Q: A tryptophan on a strand marks this site on a phosphoesterase from Evtepia. The target sequence, possibly one domain of the protein, is: MKRLIASDLHGSARFCRQLLERYQQEGAQQLILLGDLVYSGSYAPQYEYDPHQVIQLLRPLAREILWVEGNCDRGAGALGPAFPMYAGSATVSWEGLSVFLTHGHRYGPHNPPPIGAAQVLLSGHTHIPSWQWVGDLFCANPGSVSLPRGGSPHSCLLYEDGLFRWLTLEGETFHWEVLPPPSKENILSD

The starting minibinder is: MPGLTKKDREFLANFEKQSKKLINQGIELIKNGELEDKRKVERFVRRLKFMLEMLAKFIKKVASY

Predicted structure:
Amino acid sequence: MKRLIASDLHGSARFCRQLLERYQQEGAQQLILLGDLVYSGSYAPQYEYDPHQVIQLLRPLAREILWVEGNCDRGAGALGPAFPMYAGSATVSWEGLSVFLTHGHRYGPHNPPPIGAAQVLLSGHTHIPSWQWVGDLFCANPGSVSLPRGGSPHSCLLYEDGLFRWLTLEGETFHWEVLPPPSKENILSD
Amino acid sequence: MPGLTKKDREFLANFEKQSKKLINQGIELIKNGELEDKRKVERFVRRLKFMLEMLAKFIKKVASY
Repeated sequence: MKRLIASDLHGSARFCRQLLERYQQEGAQQLILLGDLVYSGSYAPQYEYDPHQVIQLLRPLAREILWVEGNCDRGAGALGPAFPMYAGSATVSWEGLSVFLTHGHRYGPHNPPPIGAAQVLLSGHTHIPSWQWVGDLFCANPGSVSLPRGGSPHSCLLYEDGLFRWLTLEGETFHWEVLPPPSKENILSD
Repeated sequence: MPGLTKKDREFLANFEKQSKKLINQGIELIKNGELEDKRKVERFVRRLKFMLEMLAKFIKKVASY
């Protein structure tokens, strides 16, 4: 299954449309939203800040969305999203790979979940794409769709079959990581 | 490296690192007798094709300088 991971859209209808174009062009089957989807404290007018329109744009994909709450998403339920928002974090299994989904304001590479809780940590919050190992935990951040920092592009993260690809919204791969096979399968087969 | 940008050198460093991981995974498929698992073989071949495409695109880009 091909999954597109994005974070820190902060209510930009402009960049929401670009994210949805990327989702379609990649043939992704699930959209993972790592929080700070709808609200922002400050915004340039050219980003088209419109939390209601963001929810409307995402509504046709509601059955394909998994959304984890970010620190700016408080009260987003009042916008009537057709897809659930997970408080704090979620743990999922992707073809035997255990993945911990969080925004990054509580858990992150510097404050990981308990050892053995997952093989991968996906987080946002920093608005900077990143990739690093913390012990046996692979930590990945898609960056920000709308408000990139540190000279990084407007970006997202594509996952399929143990391959992570960091993409610009225009579809250029600027980094990738090949993961080892799931360690659970290797351990249990012995 | 003469004629390469900072981004180009970062690409090469990552390509070398990820290629080493992928080659080792292919060798382990052979050593562990896993070539009968068609899904693992197809997954490996698909990843290898992706890496070769990335290298080809890079070479074309640098050659156009």

How do they meet?

A: The binder's F15 and Q18, on helix 1, and M51 and M54, on helix 2, gather around target W176. Binder K21 forms a salt bridge with target E177, while binder R47 and F50 rest on target V178 and L163. All structures and shifts in binding here are computed, not measured.

Q: Binder K40, on helix 2, has no stable contact with the target. What is the expected effect of K40Y on affinity?

A: A predicted decrease relative to the parent, meaning the best design so far. The mutant has no reliable docked position, so contacts cannot explain why. K40 stays.

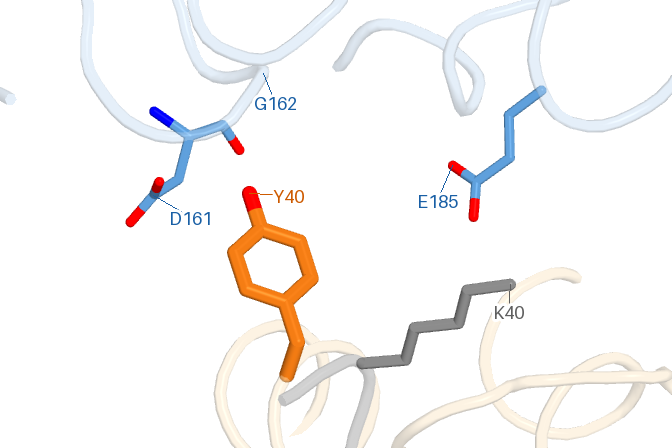
K40Y laid onto the parent's pose, with the old side chain gray, the new one orange, and target D161, G162 and E185 blue. Throughout, dashed lines are the polar contacts of just the one model drawn; the text follows the consensus of the predictions, so the two can differ.

Q: Binder N14, on helix 1, just grazes target W176. Could N14E give a tighter hold?

A: No, the modelled hold is looser, and the binder's placement becomes uncertain. A negative charge near target E177 may be unwelcome.

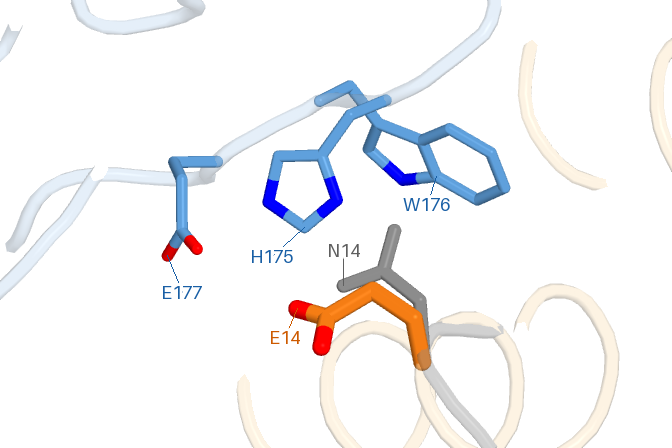
N14E overlaid on the parent's pose, with target H175, W176 and E177.

Q: Binder Q18 lies against target W176. With Q18N, would binding get stronger?

A: No, it is predicted to weaken, and no clear arrangement emerges. Asparagine keeps the amide but is one carbon shorter, so it may fall short of the tryptophan.

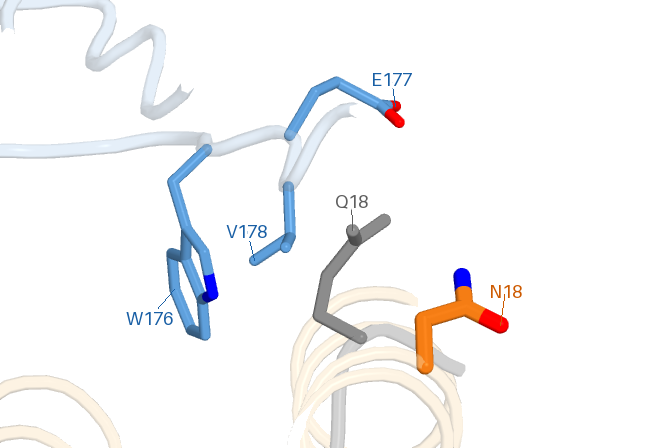
Q18N on the parent's pose, beside target W176, E177 and V178.

Q: Suppose Q18K replaced that same glutamine on target W176. Would it beat the parent?

A: Probably not; they come out even, so Q18 stays. The lysine lies on target W176, hydrogen-bonds to its backbone and forms a salt bridge with E177. The binder shifts, its R43 pairing with target D161 while its K21 loses E177. Gains and losses plausibly cancel.

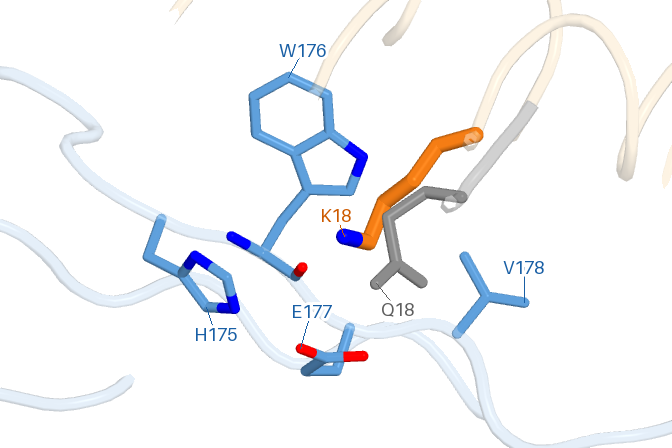
Q18K with target H175, W176, E177 and V178.

Q: Binder Q25, on helix 1, has no lasting partner on the target. Should I worry about Q25R?

A: No, predicted binding is about the same. The binder repositions, but arginine finds no lasting partner either, and the change is not kept.

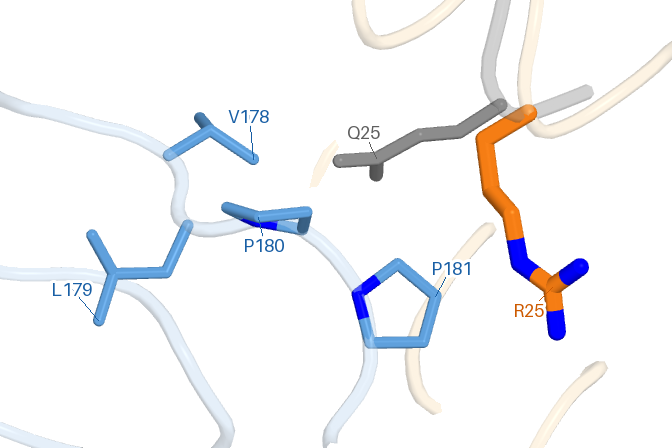
Q25R with target V178, L179, P180 and P181.

Q: Back at binder Q18, which leans on target W176, what should Q18R do to affinity?

A: Lower it, by the prediction, with no trustworthy bound structure. Lysine is tolerated, so positive charge alone is an unlikely cause. Arginine's broader tip may fit poorly.

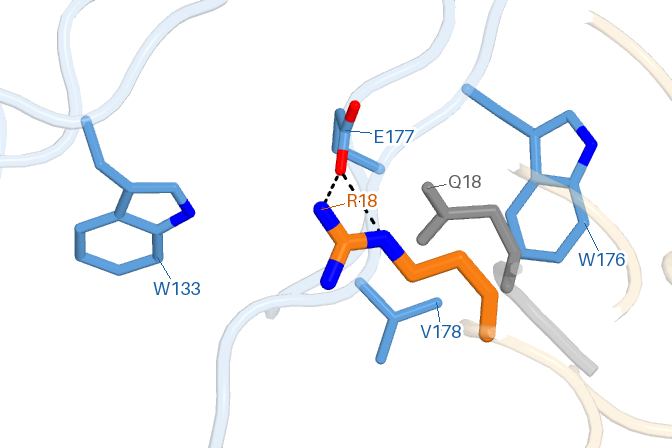
Q18R with target W133, W176, E177 and V178.

Q: Could N14V tighten the hold where the binder's asparagine brushes target W176?

A: No, a looser hold is expected, and the docking is unresolved. Since a charged and a nonpolar replacement both fall behind, the small neutral amide itself may matter.

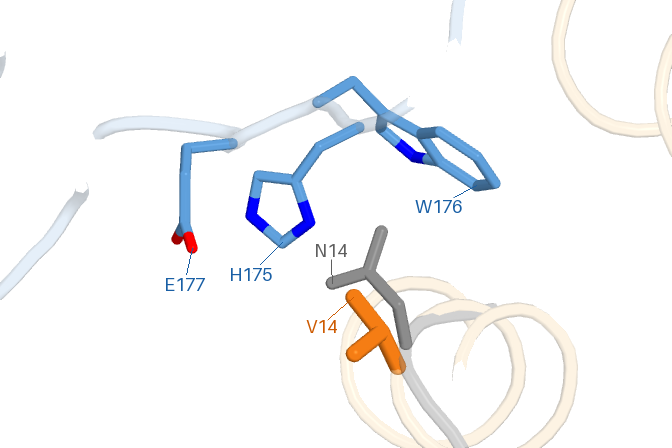
N14V superimposed on the parent's pose, near target H175, W176 and E177.

Q: Binder R43, on helix 2, touches nothing on the target consistently. Would R43F strengthen binding?

A: Yes, it is predicted to, and this mutant becomes the parent. The binder shifts, and the ring settles against target D161. Aspartate is an unusual partner for phenylalanine, so the benefit may come from the new seating.

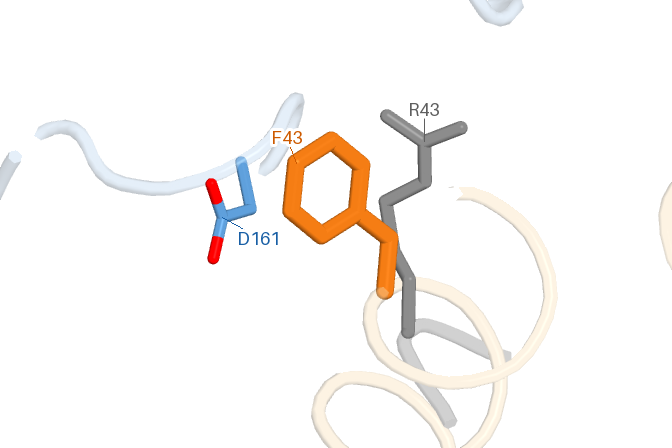
R43F with target D161.

Q: Binder Q18 now lies along target W176 and E177, hydrogen-bonding to E177 and the V178 backbone. Would a Q18Y mutant outdo this parent?

A: Probably not; it falls short in the prediction and cannot be placed with confidence. A bulky, rigid ring probably cannot reproduce glutamine's hydrogen bonds. Q18 stays.

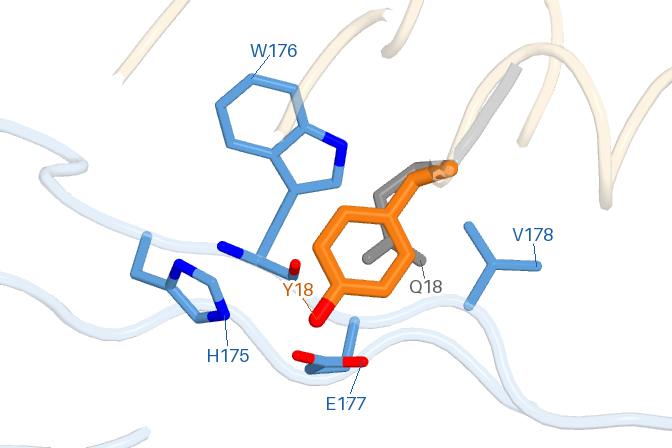
Q18Y laid onto the parent's pose, with target H175, W176, E177 and V178.

Q: Binder Q25 now touches target P181 and hydrogen-bonds to the L179 backbone. Should I worry about Q25F?

A: No, it should greatly enhance predicted binding, and it joins R43F in the parent. The phenylalanine rests on target P180 and P181. Binder K21 gains a hydrogen bond to the target's V178 backbone, and binder K40 and F43 reach target P181 and G162, respectively. Aromatic faces stack well on proline rings, which likely steadies this end of the interface.

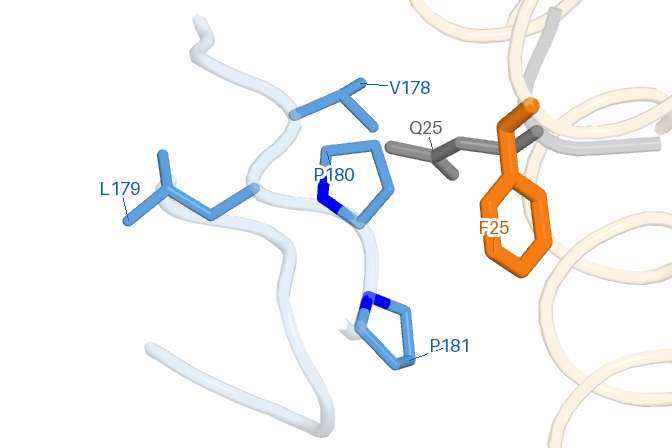
Q25F with target V178, L179, P180 and P181.

Q: Binder F50, on helix 2, covers target L163, R165 and W176. How is affinity expected to respond to F50N?

A: With a large predicted drop, and no dependable pose. A small polar amide presumably cannot cover the leucine, arginine stem and tryptophan as the ring does.

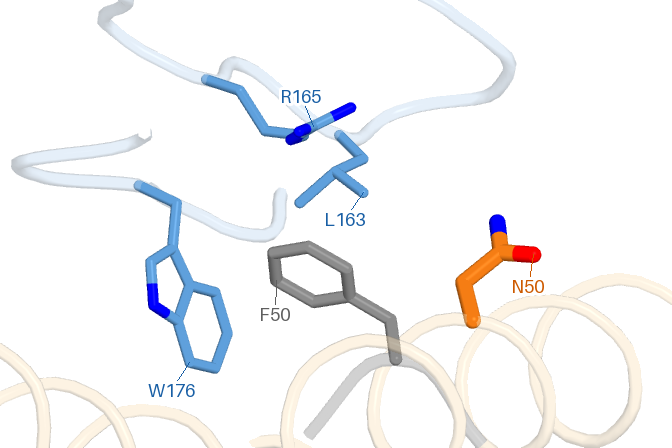
F50N with target L163, R165 and W176.

Q: E34, in the binder's loop, sits against target S183 and K184 and hydrogen-bonds to the K184 backbone. Could E34T tighten the hold?

A: No, the computed hold is far looser. Threonine keeps no regular contact, and binder K40 loses target P181. The shorter side chain seems unable to span the gap.

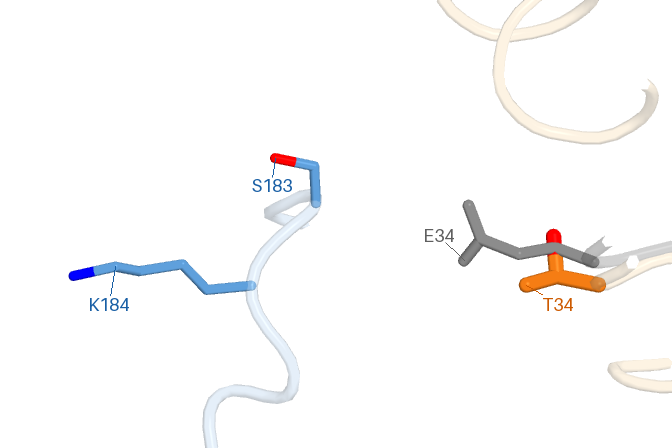
E34T with target S183 and K184.

Q: Binder F25 rests on target P180 and P181. Would binding be stronger with F25M?

A: No, it is predicted to weaken sharply. Methionine still meets both prolines and adds target V178. However, binder K21 loses its hydrogen bond to the V178 backbone, and binder K40 and F43 come off target P181 and V178. A flat ring may hold those neighbors in place better than a flexible chain.

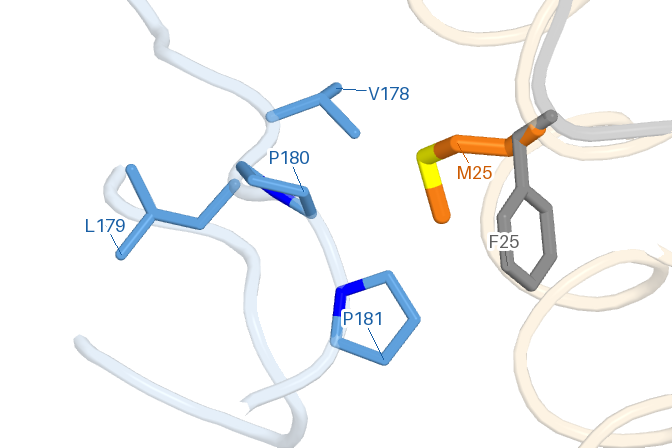
F25M with target V178, L179, P180 and P181.

Q: Suppose F50M replaced the binder's ring over target L163, R165 and W176. Would that beat the parent?

A: Probably not; it is predicted to fall far short, with no settled binding mode. Taken with F50N, this suggests the site needs aromatic shape as well as hydrophobicity. F50 stays.

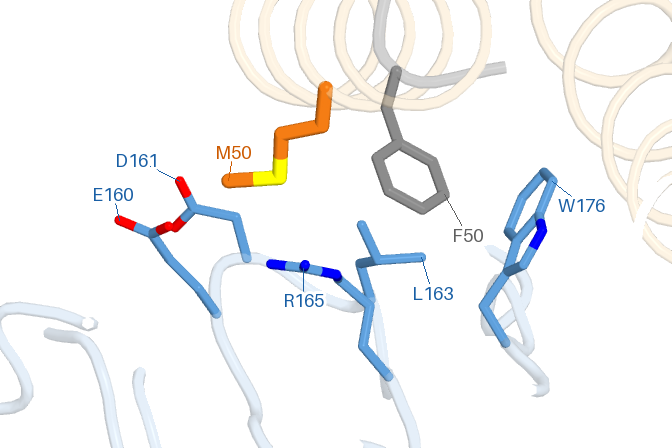
F50M with target E160, D161, L163, R165 and W176.

Q: Binder R47, on helix 2, now touches target L163 and hydrogen-bonds to the backbones of E160 and D161. Is R47T cause for worry?

A: No, predicted binding improves, and the change is kept. Threonine only skims target L163 and V178, but binder R39 now reaches target E95 and D161. Binder R46 trades its salt bridge with target D161 for a hydrogen bond to the E160 backbone. The smaller residue may give those arginines room to settle.

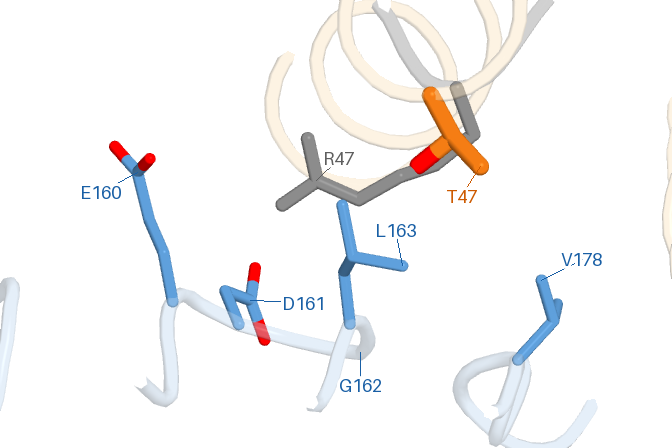
R47T with target E160, D161, G162, L163 and V178.

Q: Binder I59, late in helix 2, makes no consistent target contact. What is the expected effect of I59L?

A: None to speak of in predicted affinity. Leucine also stays clear of the target, which likely explains it, and I59 remains.

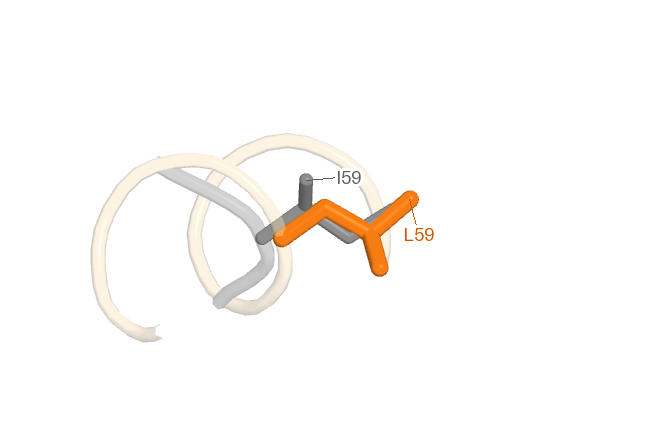
I59L, with no target residue close enough to draw.

Q: Which design comes out best?

A: The one carrying Q25F, R43F and R47T, predicted to bind far better than the start through a confidently modelled interface. Its sequence is: MPGLTKKDREFLANFEKQSKKLINFGIELIKNGELEDKRKVEFFVRTLKFMLEMLAKFIKKVASY

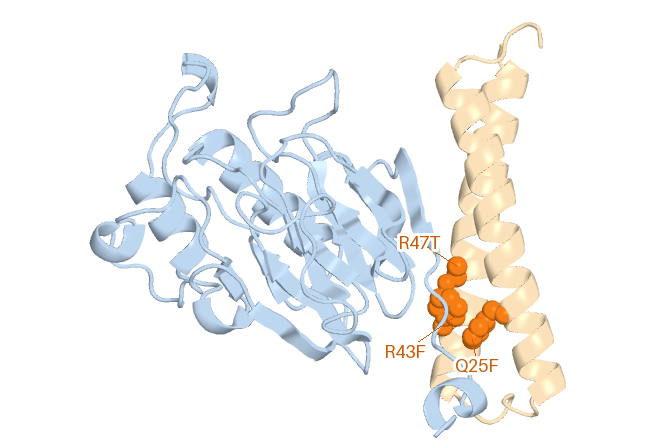
The whole final complex, with the target pale blue, the binder pale orange, and the side chains from Q25F, R43F and R47T as orange spheres.

Q: So what does this target want from a binder?

A: The predictions favor nonpolar cover for target W176, supplied by binder F11, F15, F50, M51 and M54, with a ring at position 50 that also spans target L163 and R165. They favor aromatic rings against target P180 and P181 too, from binder F25 and F43.

Around these patches, they favor polar side chains that reach the target's backbone: binder N14 to W176, Q18 and K21 to V178, E34 to K184, and K40 to P182. A small threonine suits binder position 47, while binder R39 and R46 pair with the target's acidic D161 and E160.

On the binder, they disfavor methionine in place of either F25 or F50, asparagine at 50, threonine at 34, tyrosine at 40, glutamate or valine at 14, and shorter or broader side chains at 18.